Reading a minibinder interface on a fibronectin type-III domain

The target is a fibronectin type-III domain-containing protein from Heyndrickxia ginsengihumi, possibly just one domain of it, and the binder is a 79-residue minibinder. Nothing here is tested at the bench: every structure and every effect on binding is a model's prediction.

Target sequence: MQTVKQPQKVEQLHPNAPQNLQGTATVTTTDLSWDTVDGATYNVYRNDSKVASAITETSYYDTGLTGGTTYNYAVSAIVGGVESPKSEVLIITTQASGS

Starting design: DEEERRERRIRRLLRFIHRRLRRRFRRLAAAEARYGGPSPELDAAERRLSEAMQENQRSLNEGPESVTPETIRFLLANA

This is the structural model for those sequences.
């Protein structure tokens, strides 16, 4: 039998989505972190808009936010030019301004 | 080769600075939550820390060849 399995490059080229996305918020900023995906760079999304692309670190400092406001974050991993699915969404609310 | 060693040293330094900046950031965030918003003194400290956090992040993402001694001095002063 000379049947050889088809290469699984398409099915195996999608890295796993980053895990354990978490963050801390001030009034106008958030500081996010997540677990490493081997060999990855990352895209960061806020409210479904990409706010960072191809970053090498597993953290992201976001600024210019509005106090007392809820934001949705997700991160994807890029390995070998292939982007993973987005992570589970982190819902984070900035602190209210004092007035 | 020598450039590669320099780059590794700068990345290591930037990651060290990053850990210290994040520790300070968490302390400021806790202070803001506790007092219901920043005071003028906390505002000034937060602005400098935020500038350092953004610059450290930019330096790590763009790579060490873009990092100047002035940038390192600024980051260390705020770490």

The starting design lays two helices across the target's strands and neighbouring loops. On the first, binder Arg15 and Arg22 form salt bridges with target Glu57 and Asp31, respectively, while binder Phe25 rests on target Thr24, Thr26, Asp31 and Tyr61. On the second, binder Ser50, Met53, Gln54 and Gln57 gather around target Tyr61. Each variant is made from, and compared with, the best design so far, called the parent sequence.

1. Does p.Pro38Ser push the binder's affinity up or down? Up, by prediction. Proline in this binder loop only grazes target Val27; serine also brushes Ala96, Ser97 and Gly98, and binder Glu46 gains a hydrogen bond to the backbone of target Thr28. A more flexible loop may let the region settle closer. This variant becomes the parent sequence.

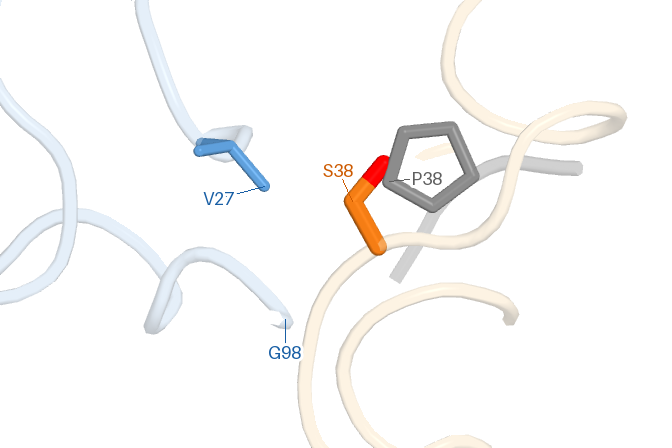
Binder p.Pro38Ser near target Val27 and Gly98, with the old side chain gray, the new one orange and target residues blue. In every panel, a dashed line is a polar contact in that particular model; the discussion ignores those that don't recur across predictions.

2. Do p.Arg15Lys, p.Phe25Met, p.Gly36Ser and p.Glu46Ala together reduce binding? Yes, predicted binding falls sharply, and no reliable placement emerges. The replacements disturb the salt bridge to target Glu57, the ring lying across target Thr24 and Tyr61, and the hydrogen bonds to target Thr26 and Thr28, so none can be blamed alone.

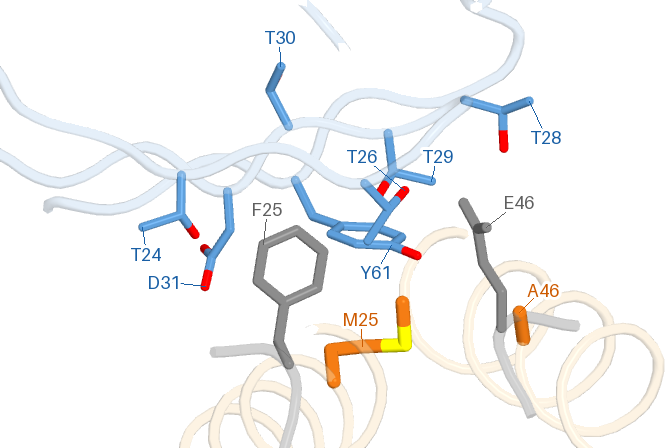
Binder p.Phe25Met and p.Glu46Ala with target Thr24, Thr26, Thr28 and Tyr61.

3. Do p.His18Phe, p.Arg22Asn, p.Glu46Lys and p.Gln57Glu give the target a stronger partner? No, a much weaker one is predicted, with no dependable pose. In the parent sequence, Arg22 pairs with target Asp31 and Gln57 bonds to the backbone of target Tyr61. Trading these for a shorter side chain and an acid could hurt on an acidic surface, but the causes are entangled.

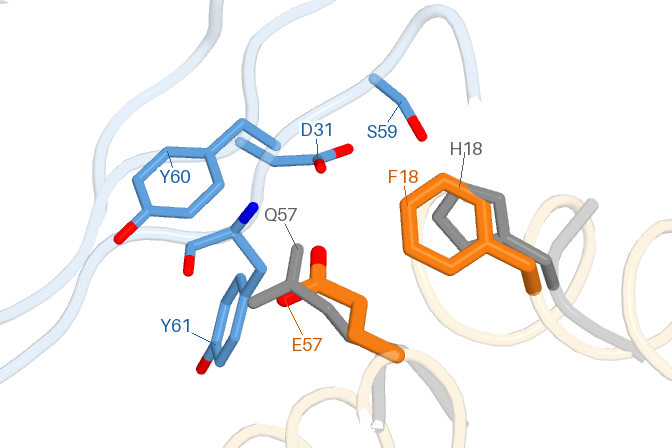
Binder p.Gln57Glu and p.His18Phe, laid onto the earlier pose, with target Asp31, Ser59, Tyr60 and Tyr61.

4. Does p.Glu46Arg compromise binding? No, it roughly matches the parent sequence in the model. Arginine gives up glutamate's hydrogen bonds to target Thr26 and the Thr28 backbone, but still leans on Thr26 and bonds to Thr28. Threonine hydroxyls both donate and accept, which may explain why either charge serves. Glutamate stays.

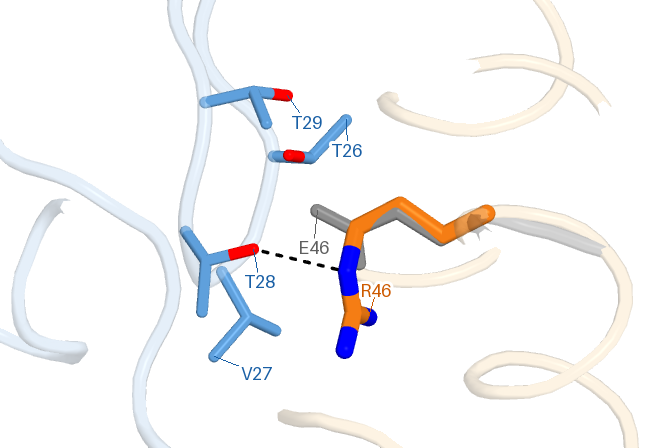
Binder p.Glu46Arg beside target Thr26, Val27, Thr28 and Thr29.

5. Which way does p.Phe25His move affinity? The computed direction is up. Histidine keeps most of phenylalanine's packing, including target Thr24 and Tyr61, and adds hydrogen bonds to target Thr24 and Thr29. A polar ring seems to suit this threonine-rich patch, even though binder Ala29 and Ser50 lose their bonds to target Gln95 and Tyr61. His25 is carried forward.

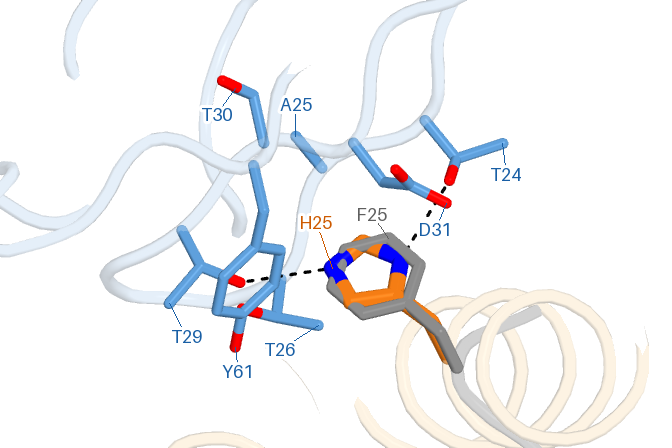
Binder p.Phe25His among target Thr24, Thr26, Thr29, Asp31 and Tyr61.

6. Is binding reduced by p.His25Tyr with p.Leu28Thr? Yes, the model expects it to be. Tyrosine bonds to the target backbone at Thr24, Thr26 and Thr29, but the smaller binder Thr28 lets go of target Thr26, and binder Glu46 loses its bonds to target Thr28. Either replacement could be responsible; new hydrogen bonds do not guarantee a gain.

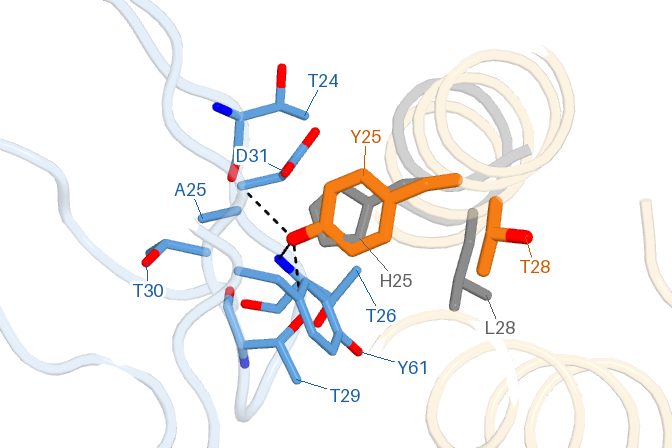
Binder p.His25Tyr and p.Leu28Thr with target Thr24, Thr26, Thr29 and Tyr61.

7. Would p.Arg11Leu, p.Ala29Tyr, p.Glu32Arg and p.Leu60Phe make a stronger partner? No, a far weaker one, as modelled. Binder Tyr29 now leans on target Thr24, Arg32 lacks glutamate's bond to the target Val27 backbone, and neither Leu11 nor Phe60 holds target Glu57. The binder shifts, taking His25 off target Thr24 and Tyr61, perhaps because of the added bulk.

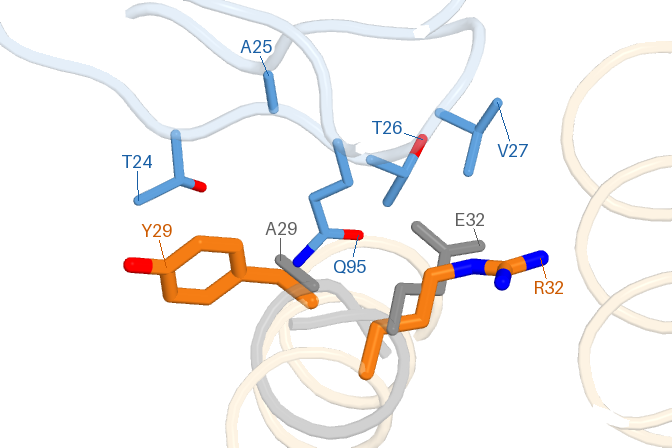
Binder p.Glu32Arg and p.Ala29Tyr near target Thr24, Thr26, Val27 and Gln95.

8. Do p.Arg22Tyr and p.Met53Trp compromise binding? Yes, severely, according to the prediction. The salt bridge to target Asp31 disappears, both new rings reach toward target Gly23 and Thr24, and Trp53 leaves target Tyr61. The binder moves and His25 loses its hydrogen bonds, suggesting that these rings fit only at the expense of the original arrangement.

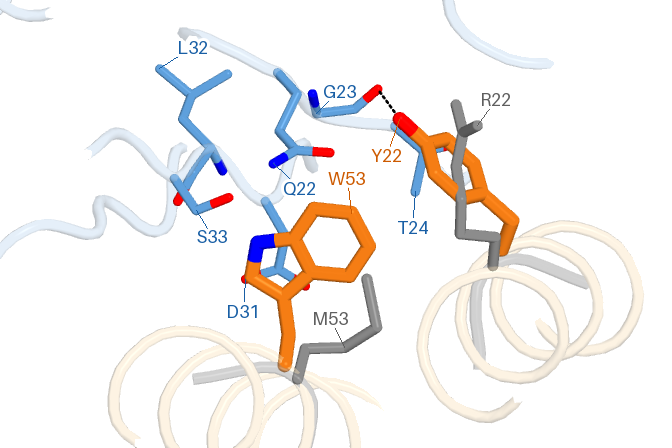
Binder p.Met53Trp and p.Arg22Tyr, with the old binder laid onto the new pose, beside target Gly23, Thr24, Asp31 and Leu32.

9. Do p.Ser50Gly and p.Met53Phe send affinity up or down? Down, the model says. Phenylalanine touches target Asp31 and Tyr61 just as methionine does, while glycine surrenders most of serine's contact with Tyr61. Glycine also tends to destabilize helices, though this pairing cannot separate its effect from the ring's.

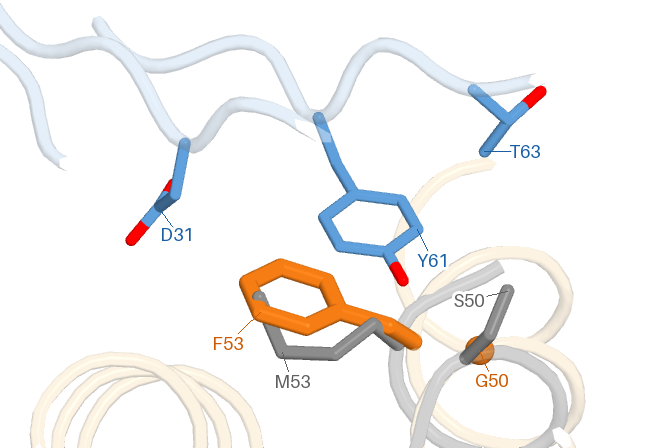
Binder p.Met53Phe and p.Ser50Gly with target Asp31, Tyr61 and Thr63.

10. Does p.Met53Arg reduce binding? Yes, the predicted loss is large. Arginine forms a salt bridge with target Asp31 and still touches Tyr61, yet binder His25 loses its hold on target Thr24 and Ala25. Binder Arg22 already pairs with Asp31, so another positive charge may crowd a spot that neutral methionine fills comfortably.

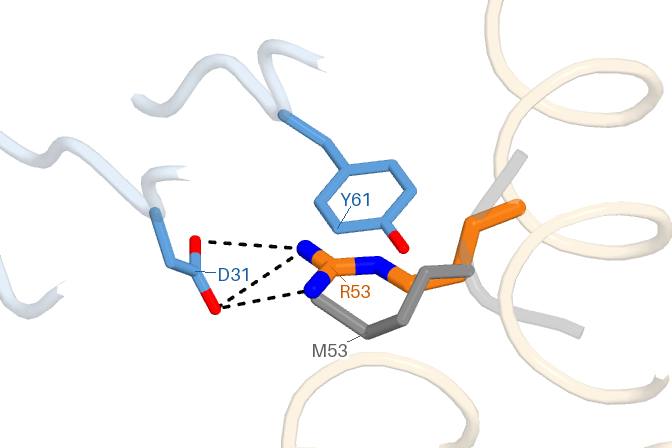
Binder p.Met53Arg next to target Asp31 and Tyr61.

11. Does the target get a stronger partner from p.Glu32Gln with p.Asp43Ala? Yes, a stronger one is predicted. Glutamine keeps glutamate's contacts with target Thr26, Val27 and Gln95, binder position 43 stays off the target, and binder Glu46 gains a bond to the target Val27 backbone. Shedding negative charge near an acidic target may help, as may alanine's preference for helices. Both replacements join the parent sequence.

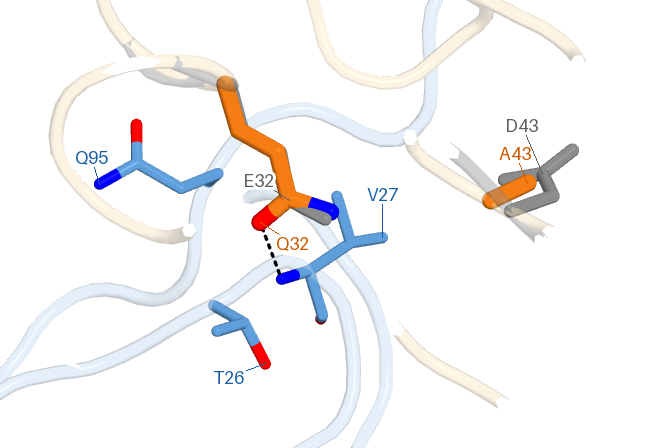
Binder p.Glu32Gln and p.Asp43Ala with target Thr26, Val27 and Gln95.

12. Does p.Leu49Tyr compromise binding? Yes, computed binding is weaker. Leucine and tyrosine both merely skim target Tyr61, so the contacts do not explain the loss.

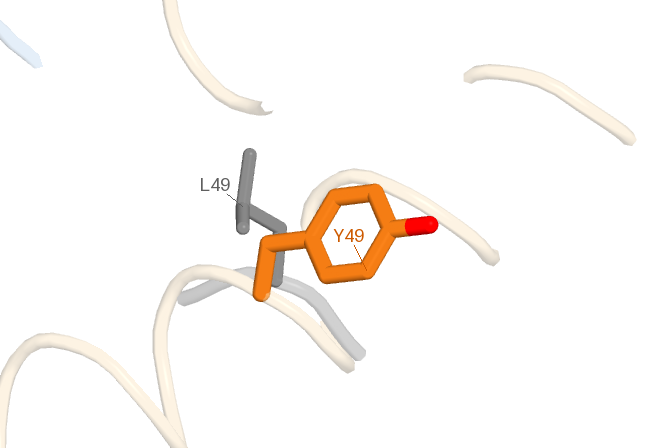
Binder p.Leu49Tyr, with no target residue close enough to be drawn.

13. What is your guess for p.His25Gln: affinity up or down? Far down, in the model. Glutamine bonds to the target Thr24 backbone and touches Thr26 and Asp31, but no longer packs against Thr24 or Tyr61. Binder Ser50 and Gln54 also come off target Tyr61. Polarity alone apparently cannot replace the surface that histidine fills.

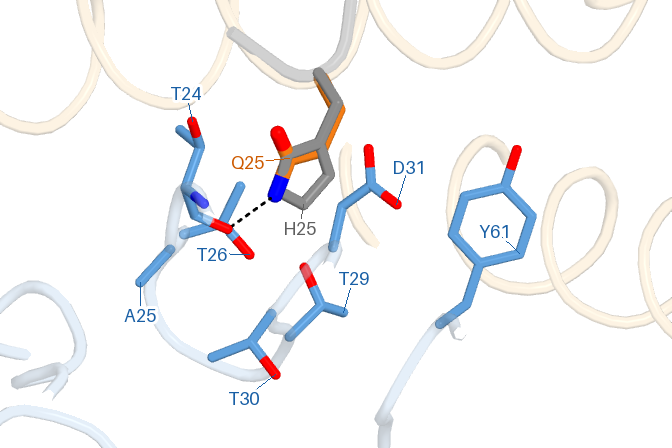
Binder p.His25Gln among target Thr24, Thr26, Thr29, Asp31 and Tyr61.

14. Does p.Arg22Gln reduce binding? No, predicted binding holds about level. Arginine's salt bridge with target Asp31 and its bond to target Ser33 give way to a neutral hydrogen bond with Asp31. A donor that reaches the aspartate seems sufficient. The parent sequence keeps arginine.

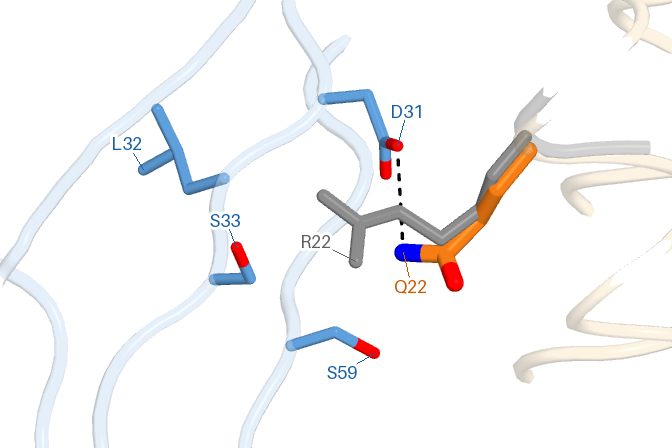
Binder p.Arg22Gln beside target Asp31, Leu32, Ser33 and Ser59.

15. Do p.Arg15His, p.Met53Phe, p.Gln54Tyr and p.Gln57His produce a stronger partner? No, the model expects a much weaker one. Binder His15 loses the salt bridge to target Glu57, and while Phe53 retains methionine's partners, Tyr54 and His57 make no lasting contact. Losing the glutamines' grip around target Tyr61 is a plausible cause, though it is not isolated.

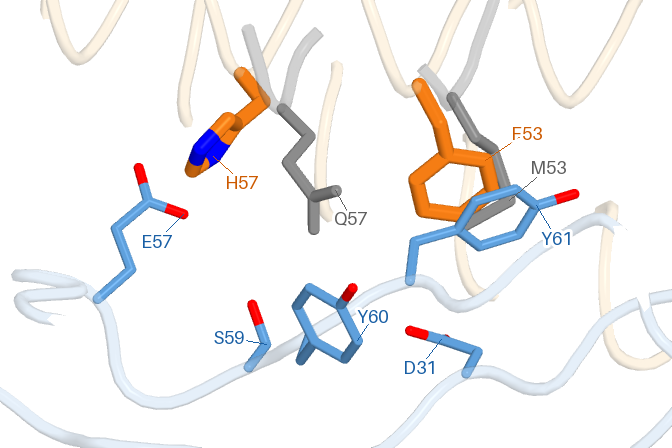
Binder p.Gln57His and p.Met53Phe with target Asp31, Tyr60 and Tyr61.

16. Is binding compromised by p.Arg34Ala, p.Asn56Tyr, p.Leu60Ala and p.Asn61Gln? No, they bring a predicted improvement. Binder Tyr56 bonds to target Glu57, which asparagine did not reach, and Ala60 still touches that glutamate. The longer binder Gln61 turns a glancing contact into hydrogen bonds with target Thr56 and the Ala54 backbone, while position 34 remains clear of the target. These gains may outweigh the loss of binder Arg15's salt bridge. All four replacements are carried forward and share the credit.

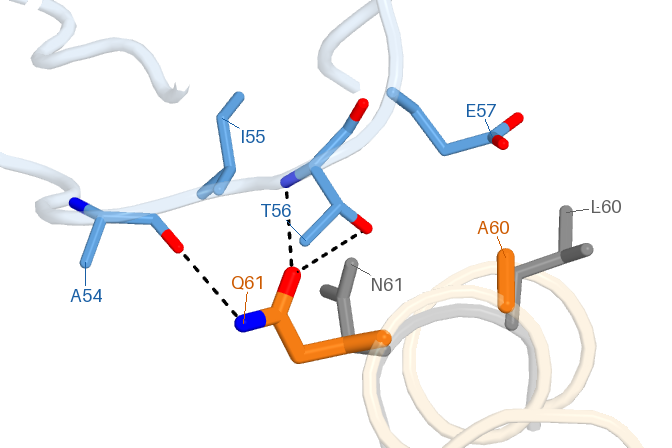
Binder p.Asn61Gln and p.Leu60Ala along target Ala54, Ile55, Thr56 and Glu57.

17. Does p.His25Ile push affinity up or down? Neither, it seems from the prediction. Isoleucine drops histidine's hydrogen bonds and much of its packing, and binder Arg26 and Met53 slip off target Thr24 and Asp31. Unlike glutamine, however, it still presses on target Thr24 and Tyr61, suggesting that this packing matters more than the bonds. Histidine stays.

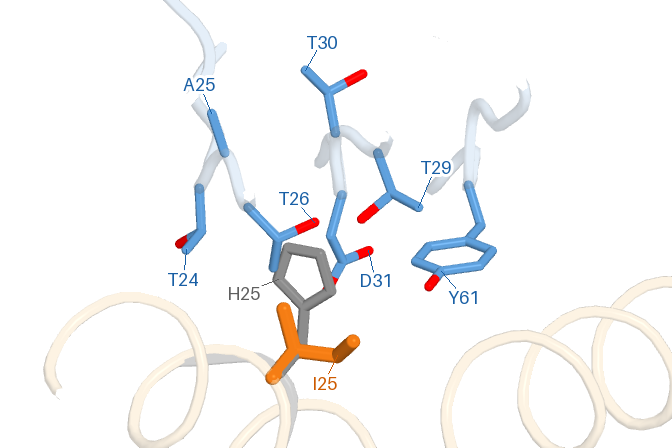
Binder p.His25Ile among target Thr24, Thr26, Thr29, Asp31 and Tyr61.

18. Do p.Arg26Trp, p.Glu46Tyr, p.Gln57Ser and p.Gln61Glu reduce binding? Yes, modelled binding drops steeply, and the binder's placement becomes uncertain. The original residues contact target Thr24, the Thr26 to Thr28 loop, Tyr61 and Thr56, respectively. Disturbing sites along the whole interface may be too much at once, and no single culprit emerges.

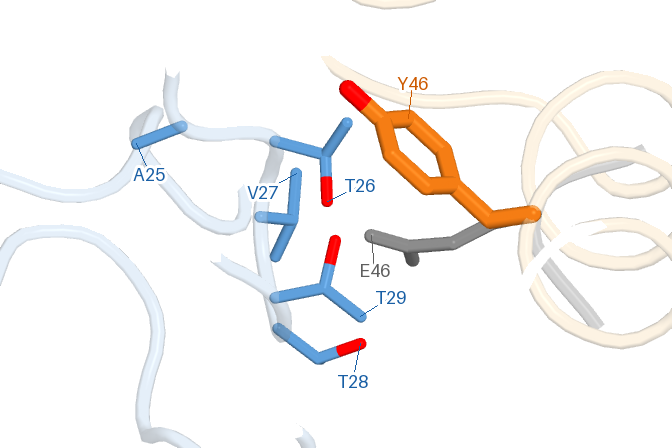
Binder p.Glu46Tyr, laid onto the earlier pose, beside target Thr26, Val27, Thr28 and Thr29.

The best design overall is variant 16, which has a confidently modelled interface and is predicted to bind far better than the start. It carries p.Phe25His, p.Glu32Gln, p.Arg34Ala, p.Pro38Ser, p.Asp43Ala, p.Asn56Tyr, p.Leu60Ala and p.Asn61Gln.

Final sequence: DEEERRERRIRRLLRFIHRRLRRRHRRLAAAQAAYGGSSPELAAAERRLSEAMQEYQRSAQEGPESVTPETIRFLLANA

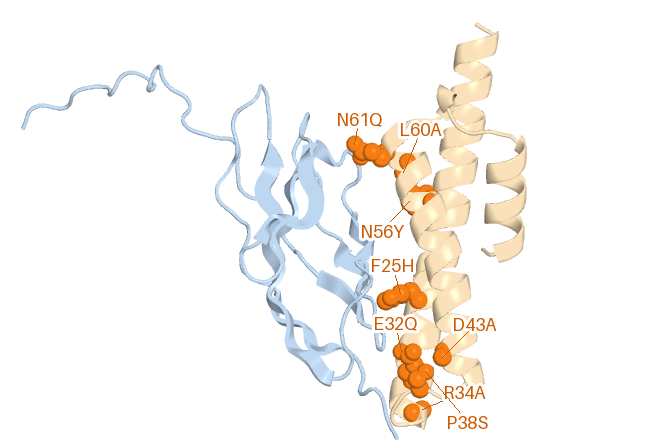
The whole final complex, with the target pale blue, the binder pale orange and side chains that differ from the start as orange spheres.

What does this target want from a binder? At the centre, the predictions favor a side chain at binder position 25 that packs against both target Thr24 and Tyr61: histidine improves on phenylalanine, and isoleucine does about as well as histidine. They favor keeping binder Ser50, Met53, Gln54 and Gln57 around target Tyr61, with a donor such as arginine or glutamine at binder position 22 for target Asp31.

At the edges, they favor polar partners for the target's loops. Binder Gln32 and a long polar residue at 46, glutamate or arginine, meet target Thr26 to Thr28, and binder Ser38 makes a backbone hydrogen bond with target Ser97. At the other end, binder Tyr56 and Gln61 engage target Ala54 to Glu57, though their benefit is seen only alongside other replacements.

The clearest things to avoid in the binder are glutamine at 25, arginine at 53 and tyrosine at 49. Aromatic rings at 53 and replacements of Gln57 also fare poorly, but only ever in combinations. Throughout, the predictions favor new contacts that leave the packing on target Thr24 and Tyr61 undisturbed.